Interviewer: A phenylalanine in a loop rich in glutamates marks this site on a cupredoxin-like protein from Gammaproteobacteria. The binder is a nanobody, numbered sequentially rather than by an antibody scheme.

The target is: MSTRMIRIFAFAAACVAVAAQADELPAYKLTVTDAGFEPSTLEVTAGQRFRLDVTNASKAPIEFESKPLKKEKIIAAGASTTLEFQALKPGGYKFVNEFRETEKAGQGEIVAH

The starting nanobody is: QVQLVETGGGLVQPGGSLRLSCTASGFTDKLRFVTWYRQAPGKQRELVAVIRFDKDKTNYTDSVRGRFTISRDNTKNMVYLQMNSLKPEDTAVYYCNVDTNDSWGQGTQVTVSS

Folding the sequences together gives this model.
């Protein structure tokens, strides 16, 4: 009398990989040609900060301007720049090429949803 | 053929000022805008400032805003770049250009060094 059998099942330690939080913002592309903005309506995720990569593929300087987003940037012909934006509430946010603001080709909109 | 002449460059100490001049000739259309660019050694040419004649508006790259002023004198057919509070990072060859013209002048050297 005294056969003691202890079976210990070792729980495999769950390796919770704590992923380092990436610092990269989602990036959207906007191209400016002589025909205008491509796309003319840019859809972004509301509530999330983001980057906008703007390429001026036209033959003239442009001025990206959005009064509701308080952004203004001049971009040389053939150049690119990156703009950062705060998280947006759902809605439409107009932008223009200030050099062509009265033309449809100089108009665009960011739509957050 | 468009001819572009930049003048007024030189050697200055940090915090100094220079005024560049741009003369453009040989064009057949009314000018819409004049742009200043600069190119540092080993770097791409970058936009510095633009003056838009049809809207009487100016704009600048962020690194020079508040320090540089682009202006024109229609009586002399000249465009200027007033550069104040110069920094070593402003060292470059400065060029002007007009509208969509794709040829360049010789530029003018600006050197900011102590």
């Amino acid at each position: 009398m005294s056969t003691r059998m202890i079976r210990i099942f070792a729980f495999a330690a769950a390796c919770v990989a704590v992923a380092a939080q990436a610092d990269e913002l989602p990036a959207y592309k906007l191209t400016v040609t002589d025909a205008g903005f491509e796309p003319s309506t840019l859809e972004v995720t509301a509530g999330q900060r983001f980057r906008l990569d703007v390429t001026n593929a036209s033959k003239a300087p442009i001025e990206f301007e959005s009064k509701p987003l308080k952004k203004e940037k001049i971009i040389a012909a053939g150049a690119s720049t990156t703009l950062e934006f705060q998280a947006l509430k759902p809605g439409g946010y107009k932008f223009v090429n200030e050099f062509r603001e009265t033309e449809k080709a100089g108009q665009g909109e960011i739509v957050a949803h | 053929q468009v001819q572009l002449v930049e003048t007024g460059g030189g050697l200055v100490q940090p915090g100094g000022s220079l005024r560049l001049s741009c003369t453009a000739s040989g064009f057949t259309d009314k000018l819409r805008f004049v742009t200043w660019y600069r190119q540092a050694p080993g770097k791409q040419r970058e936009l510095v400032a633009v003056i838009r004649f049809d809207k009487d508006k100016t704009n600048y790259t962020d690194s020079v805003r508040g320090r540089f002023t682009i202006s024109r004198d229609n009586t002399k057919n000249m465009v200027y770049l007033q550069m104040n509070s110069l920094k070593p990072e402003d060292t470059a060859v400065y060029y002007c250009n007009v509208d969509t013209n794709d040829s360049w002048g010789q530029g003018t050297q600006v050197t900011v060094s102590s």

How do they meet?

Designer: Every structure and outcome here is a computer prediction, with nothing measured. The binder's CDR2 lies against that phenylalanine, target Phe99, and its acidic neighbours, while CDR1 and CDR3 meet the target loop from Lys59 to Pro61.

Interviewer: What does Asn59Lys+Thr100Asp do?

Designer: It is expected to help, and becomes the running best. In CDR2, binder Lys59 trades hydrogen bonds with target Glu63 and Glu72 for a salt bridge to Glu63 and contact with Phe99. In CDR3, Asp100 forms a salt bridge and a backbone hydrogen bond with the target's own Lys59. Both pair opposite charges, so either could be responsible.

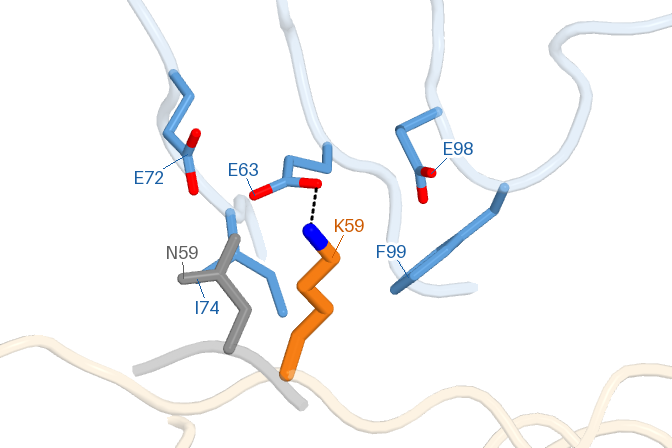
Asn59Lys near target Glu63, Glu72 and Phe99, with the old side chain gray, the new one orange and target residues blue. In every panel, a dashed line is a polar contact in that particular model; the description keeps to bonds found in a majority of the models.

Interviewer: And Phe33Asn+Arg52Lys?

Designer: That is expected to hurt badly. Phe33 in CDR1 rests on target Ala60, Pro61 and Phe99, while Arg52 in CDR2 hydrogen-bonds to the Phe99 backbone. The new design has no reliable placement, perhaps because it lacks the ring, arginine's broad hydrogen-bonding tip, or both.

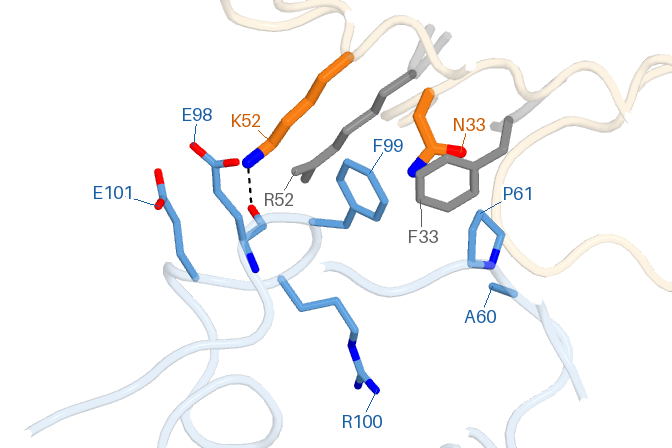
Phe33Asn+Arg52Lys near target Ala60, Pro61 and Phe99.

Interviewer: What about Val50Ser+Asp100Pro?

Designer: This pair is also expected to hurt greatly, and its position on the target is uncertain. Serine puts a polar group where CDR2's Val50 touches target Pro61 and Phe99. Proline removes the charge that pairs with target Lys59 and restricts the backbone. Either might do the damage.

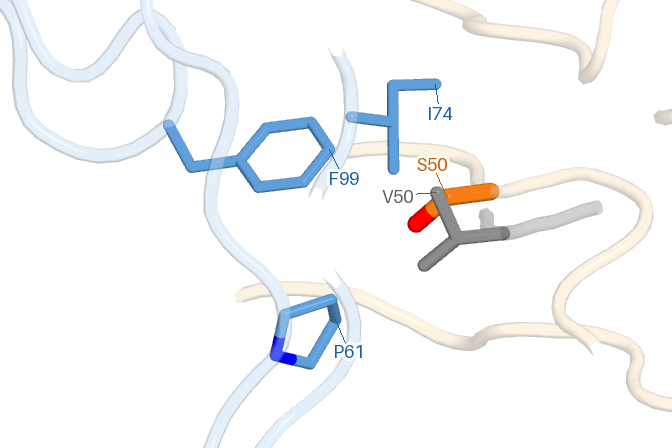
Val50Ser near target Pro61, Ile74 and Phe99.

Interviewer: How does Asp99Gly fare?

Designer: It is expected to make little difference, so binder Asp99 stays. This CDR3 residue only grazes target Lys59 and Ala60, and glycine makes no lasting contact. Contacts around target Glu98 and Phe99 rearrange with no evident net benefit.

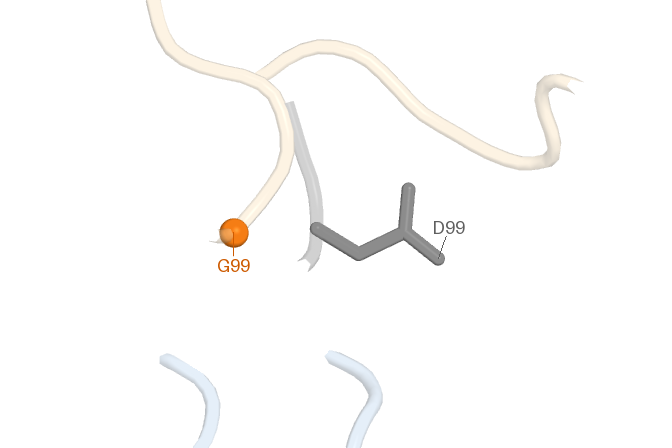
Asp99Gly, with the old binder laid onto the new pose and no target residue near enough to draw.

Interviewer: And Val50Ala?

Designer: Alanine is expected to help a great deal, and is carried forward. It still touches target Pro61 and Phe99. Meanwhile binder Arg52 gains a salt bridge to target Glu103, and binder Lys57 reaches target Phe99 and the Glu98 backbone. The smaller side chain may let CDR2 settle more snugly.

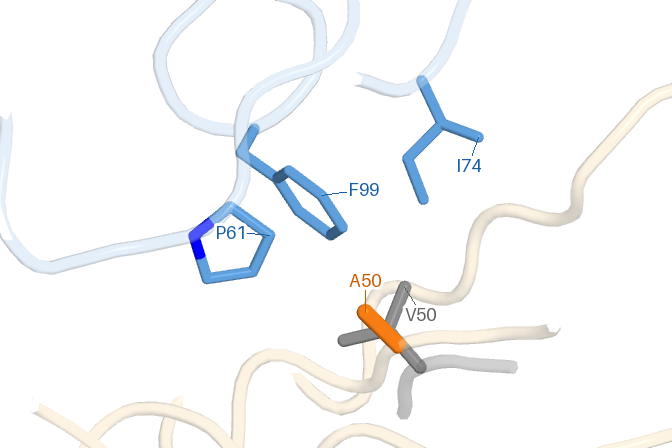
Val50Ala beside target Pro61, Ile74 and Phe99.

Interviewer: What happens with Phe33Tyr?

Designer: It joins the running best, since it is expected to help. Tyrosine keeps an aromatic ring against target Ala60, Pro61 and Phe99. Those partners are unchanged, so the contacts don't explain the gain.

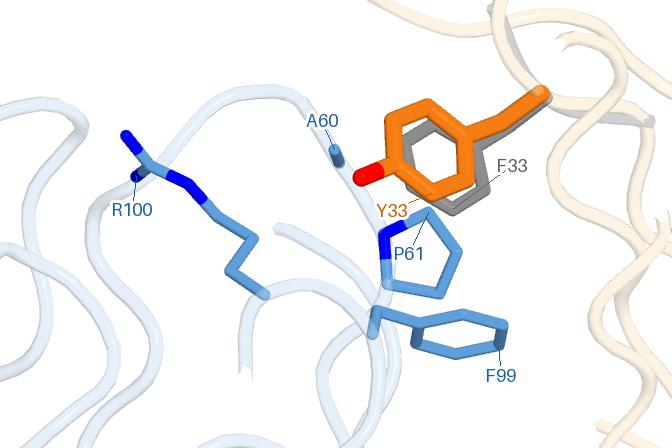
Phe33Tyr beside target Ala60, Pro61 and Phe99.

Interviewer: And Lys57Arg?

Designer: This change is expected to hurt. Arginine keeps lysine's hold on target Phe99, Glu101 and the Glu98 backbone, but loses the Glu98 salt bridge. Lysine's compact charged tip may fit better between the glutamates.

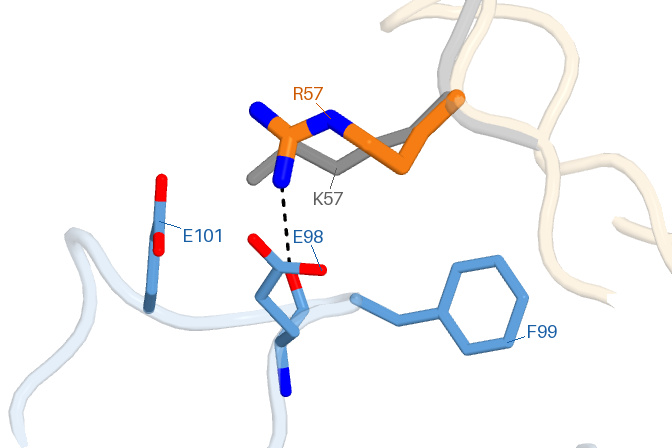
Lys57Arg beside target Glu98, Phe99 and Glu101.

Interviewer: What of Ala50Val+Lys59Asn?

Designer: Restoring these starting residues is expected to hurt severely. The binder shifts, and both now touch target Ile74. Asparagine hydrogen-bonds to target Glu63 and Glu72, replacing salt bridges to Glu63 and Glu98. The contacts that arrived with binder Ala50 vanish, and new salt bridges elsewhere apparently don't compensate.

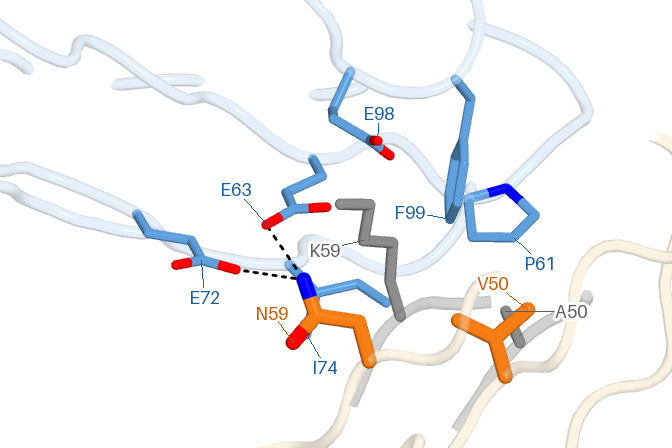
Ala50Val+Lys59Asn among target Glu63, Glu72, Ile74 and Phe99.

Interviewer: How about Tyr33Ser+Ala50Thr?

Designer: Together they are expected to hurt a lot, and no dependable pose emerges. Serine removes the ring lying on target Pro61 and Phe99, while threonine brings a branched, polar group to the same patch. Both plausibly spoil nonpolar packing.

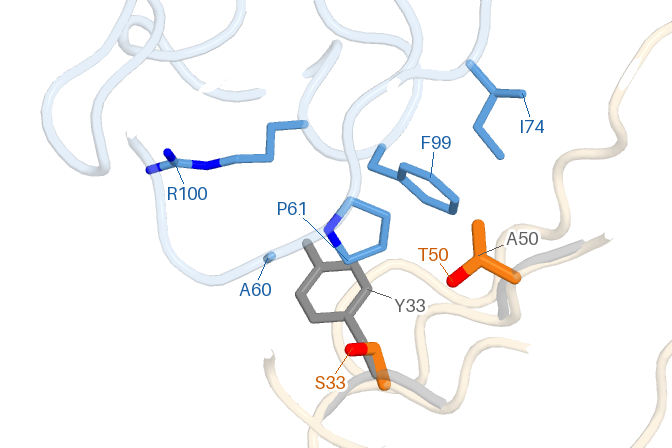
Tyr33Ser+Ala50Thr laid onto the earlier design's pose, near target Pro61 and Phe99.

Interviewer: And Lys57His?

Designer: That alone is expected to hurt sharply, leaving the binder's placement unresolved. Histidine is shorter and mostly neutral, so it probably cannot replace lysine's salt bridges to target Glu98 and Glu101.

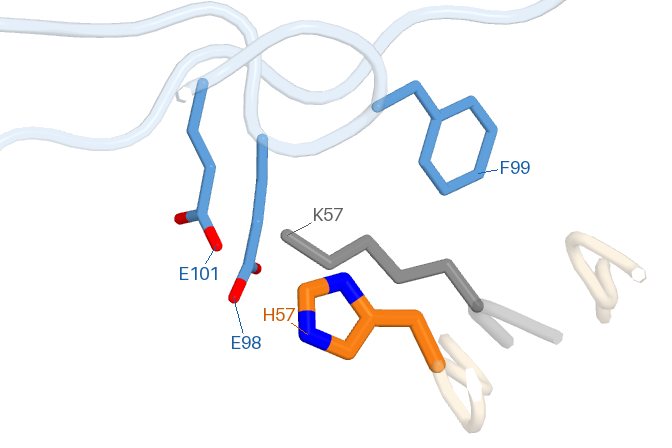
Lys57His near target Glu98, Phe99 and Glu101.

Interviewer: What does Asp99Leu do?

Designer: Leucine is expected to hurt greatly. It presses against target Lys59 and Ala60, which aspartate only brushes, and binder Lys57 loses its hydrogen bond to the target Glu98 backbone. Since glycine is tolerated in an earlier design, added bulk seems a likelier cause than lost charge.

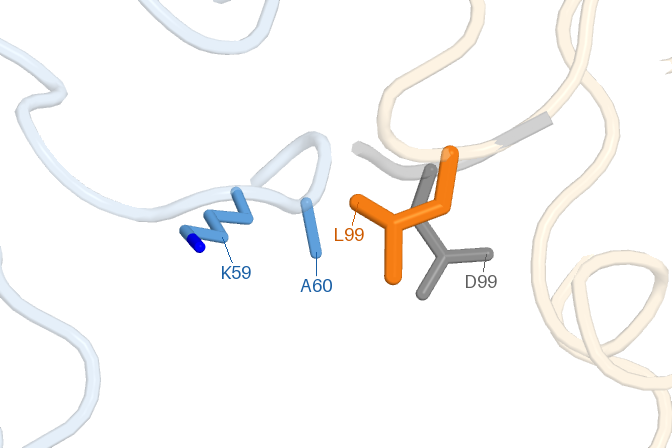
Asp99Leu beside target Lys59 and Ala60.

Interviewer: And Lys30Ser+Lys59Arg?

Designer: The pair is expected to help, giving a new running best. Binder Arg59 keeps the salt bridge to target Glu63 and exchanges the one to Glu98 for one to Glu65, perhaps because its broad tip spans neighbouring glutamates on the strand. Binder Lys57 now leans on target Glu98 but loses the backbone hydrogen bond, so that bond seems dispensable. Position 30 in CDR1 has no stable contact either way, which points toward arginine without isolating it.

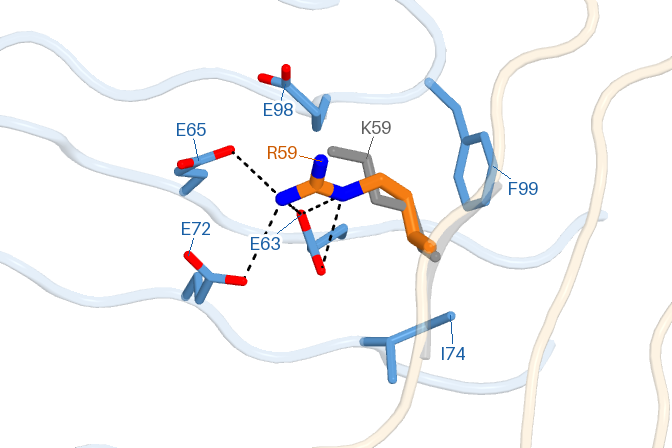
Lys59Arg among target Glu63, Glu65, Glu98 and Phe99.

Interviewer: What about Thr35Tyr+Lys57Arg?

Designer: This design is expected to hurt binding badly, and has no trustworthy pose. Thr35 in CDR1 just skims target Pro61, so tyrosine may crowd the interface. Arginine, already unfavorable alone, may also disturb the pairing with target Glu98.

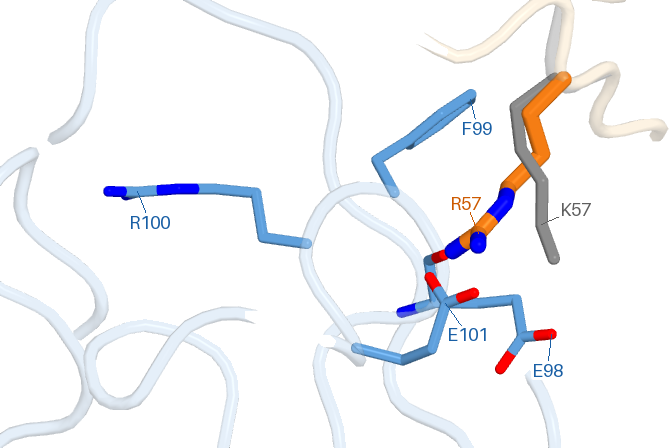
Lys57Arg laid onto the earlier design's pose, near target Glu98, Phe99 and Glu101.

Interviewer: And Thr35Ala+Arg52Leu?

Designer: These are expected to hurt severely too, with no clear arrangement on the target. Leucine's side chain can reproduce neither arginine's salt bridge to target Glu103 nor a hydrogen bond to the Phe99 backbone. That is the likelier cause, though trimming binder Thr35 may contribute.

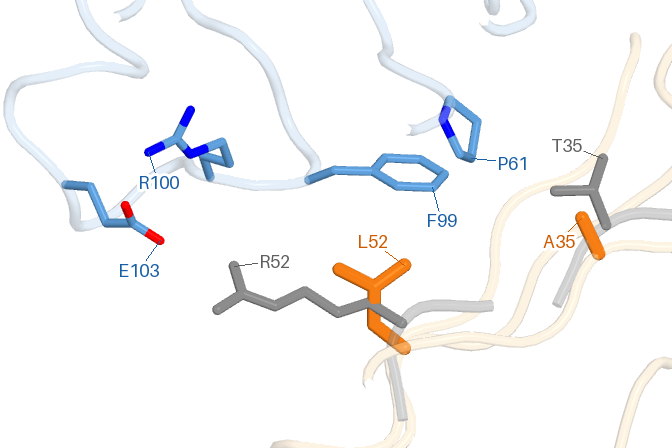
Thr35Ala+Arg52Leu near target Pro61, Phe99 and Glu103.

Interviewer: How does Tyr33Phe+Ala50Ser fare?

Designer: It is expected to hurt, although both positions keep their partners, including target Pro61 and Phe99. Undoing the tyrosine gain could account for that, and serine's hydroxyl may sit poorly on a nonpolar patch. The contacts don't settle it.

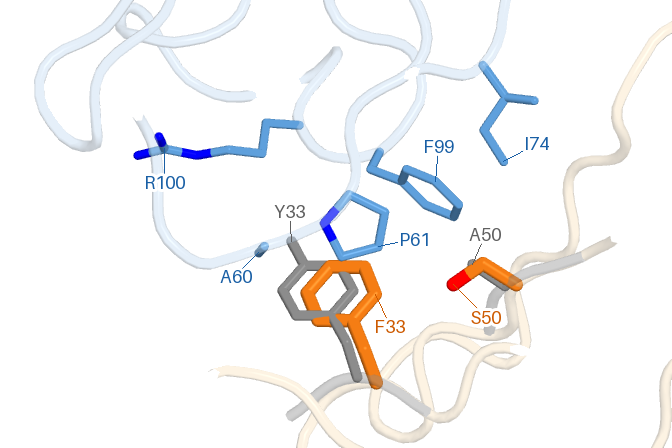
Tyr33Phe+Ala50Ser beside target Ala60, Pro61 and Phe99.

Interviewer: And Tyr33Asn+Asp100Tyr?

Designer: The combination is expected to hurt a great deal, and the binder cannot be placed with confidence. It gives up both the ring against target Pro61 and Phe99 and the negative charge facing target Lys59. Their shares can't be separated.

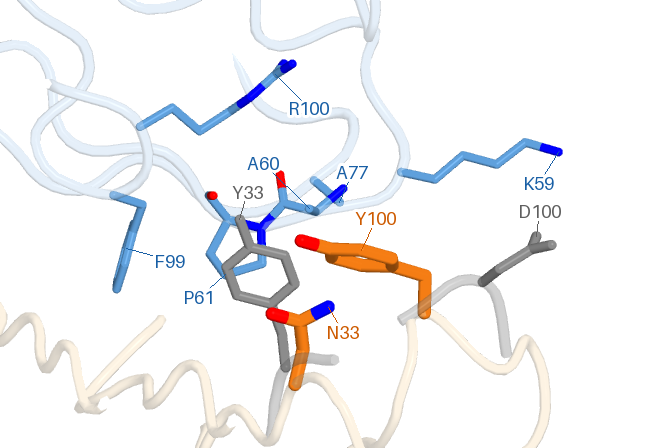
Tyr33Asn+Asp100Tyr laid onto the earlier design's pose, near target Lys59, Pro61 and Phe99.

Interviewer: What happens with Ala50Val+Arg59Asn?

Designer: They are expected to hurt greatly. Valine touches target Ile74 instead of Pro61, and asparagine replaces salt bridges to target Glu63 and Glu65 with hydrogen bonds to Glu63 and Glu72. Binder Arg52 and Lys57 lose their bridges to target Glu103 and Glu101, though others form elsewhere. Valine alone is already costly, so asparagine's part is uncertain.

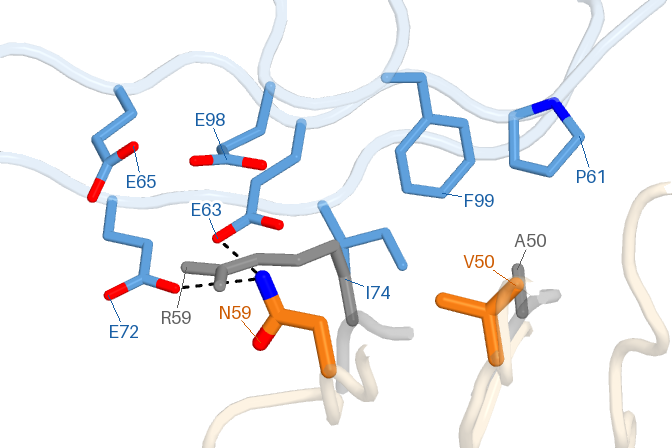
Ala50Val+Arg59Asn among target Glu63, Glu65, Ile74 and Phe99.

Interviewer: Which design is best overall?

Designer: The one carrying Lys30Ser+Phe33Tyr+Val50Ala+Asn59Arg+Thr100Asp. It is predicted to bind far better than the start, with a confidently modelled interface.

Its sequence is: QVQLVETGGGLVQPGGSLRLSCTASGFTDSLRYVTWYRQAPGKQRELVAAIRFDKDKTRYTDSVRGRFTISRDNTKNMVYLQMNSLKPEDTAVYYCNVDDNDSWGQGTQVTVSS

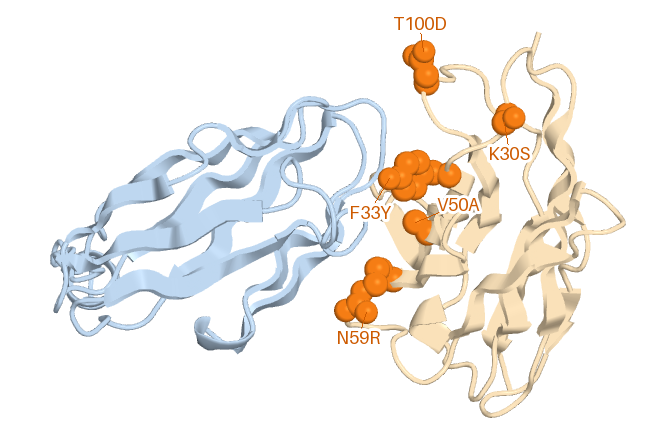
The final complex, with the target pale blue, the binder pale orange and side chains that differ from the start as orange spheres.

Interviewer: So what does this target want from a binder?

Designer: The predictions favor close packing on target Pro61 and Phe99, using an aromatic ring at binder position 33, preferably tyrosine, and a small alanine at 50. Framework Leu47 covers target Ile74 and Ala76.

Around that patch, they favor complementary charges. Binder Arg52 meets target Glu103, binder Lys57 meets Glu98 and Glu101, binder Arg59 meets Glu63 and Glu65, and framework Arg65 meets Glu72. Binder Asp100 faces target Lys59. Among these, only position 57 is changed alone, and it prefers lysine even to arginine.

They disfavor valine at binder position 50, leucine at 99 and histidine at 57. On the evidence of paired changes, it is also best to avoid losing the ring at 33 or the charges at 52, 59 and 100.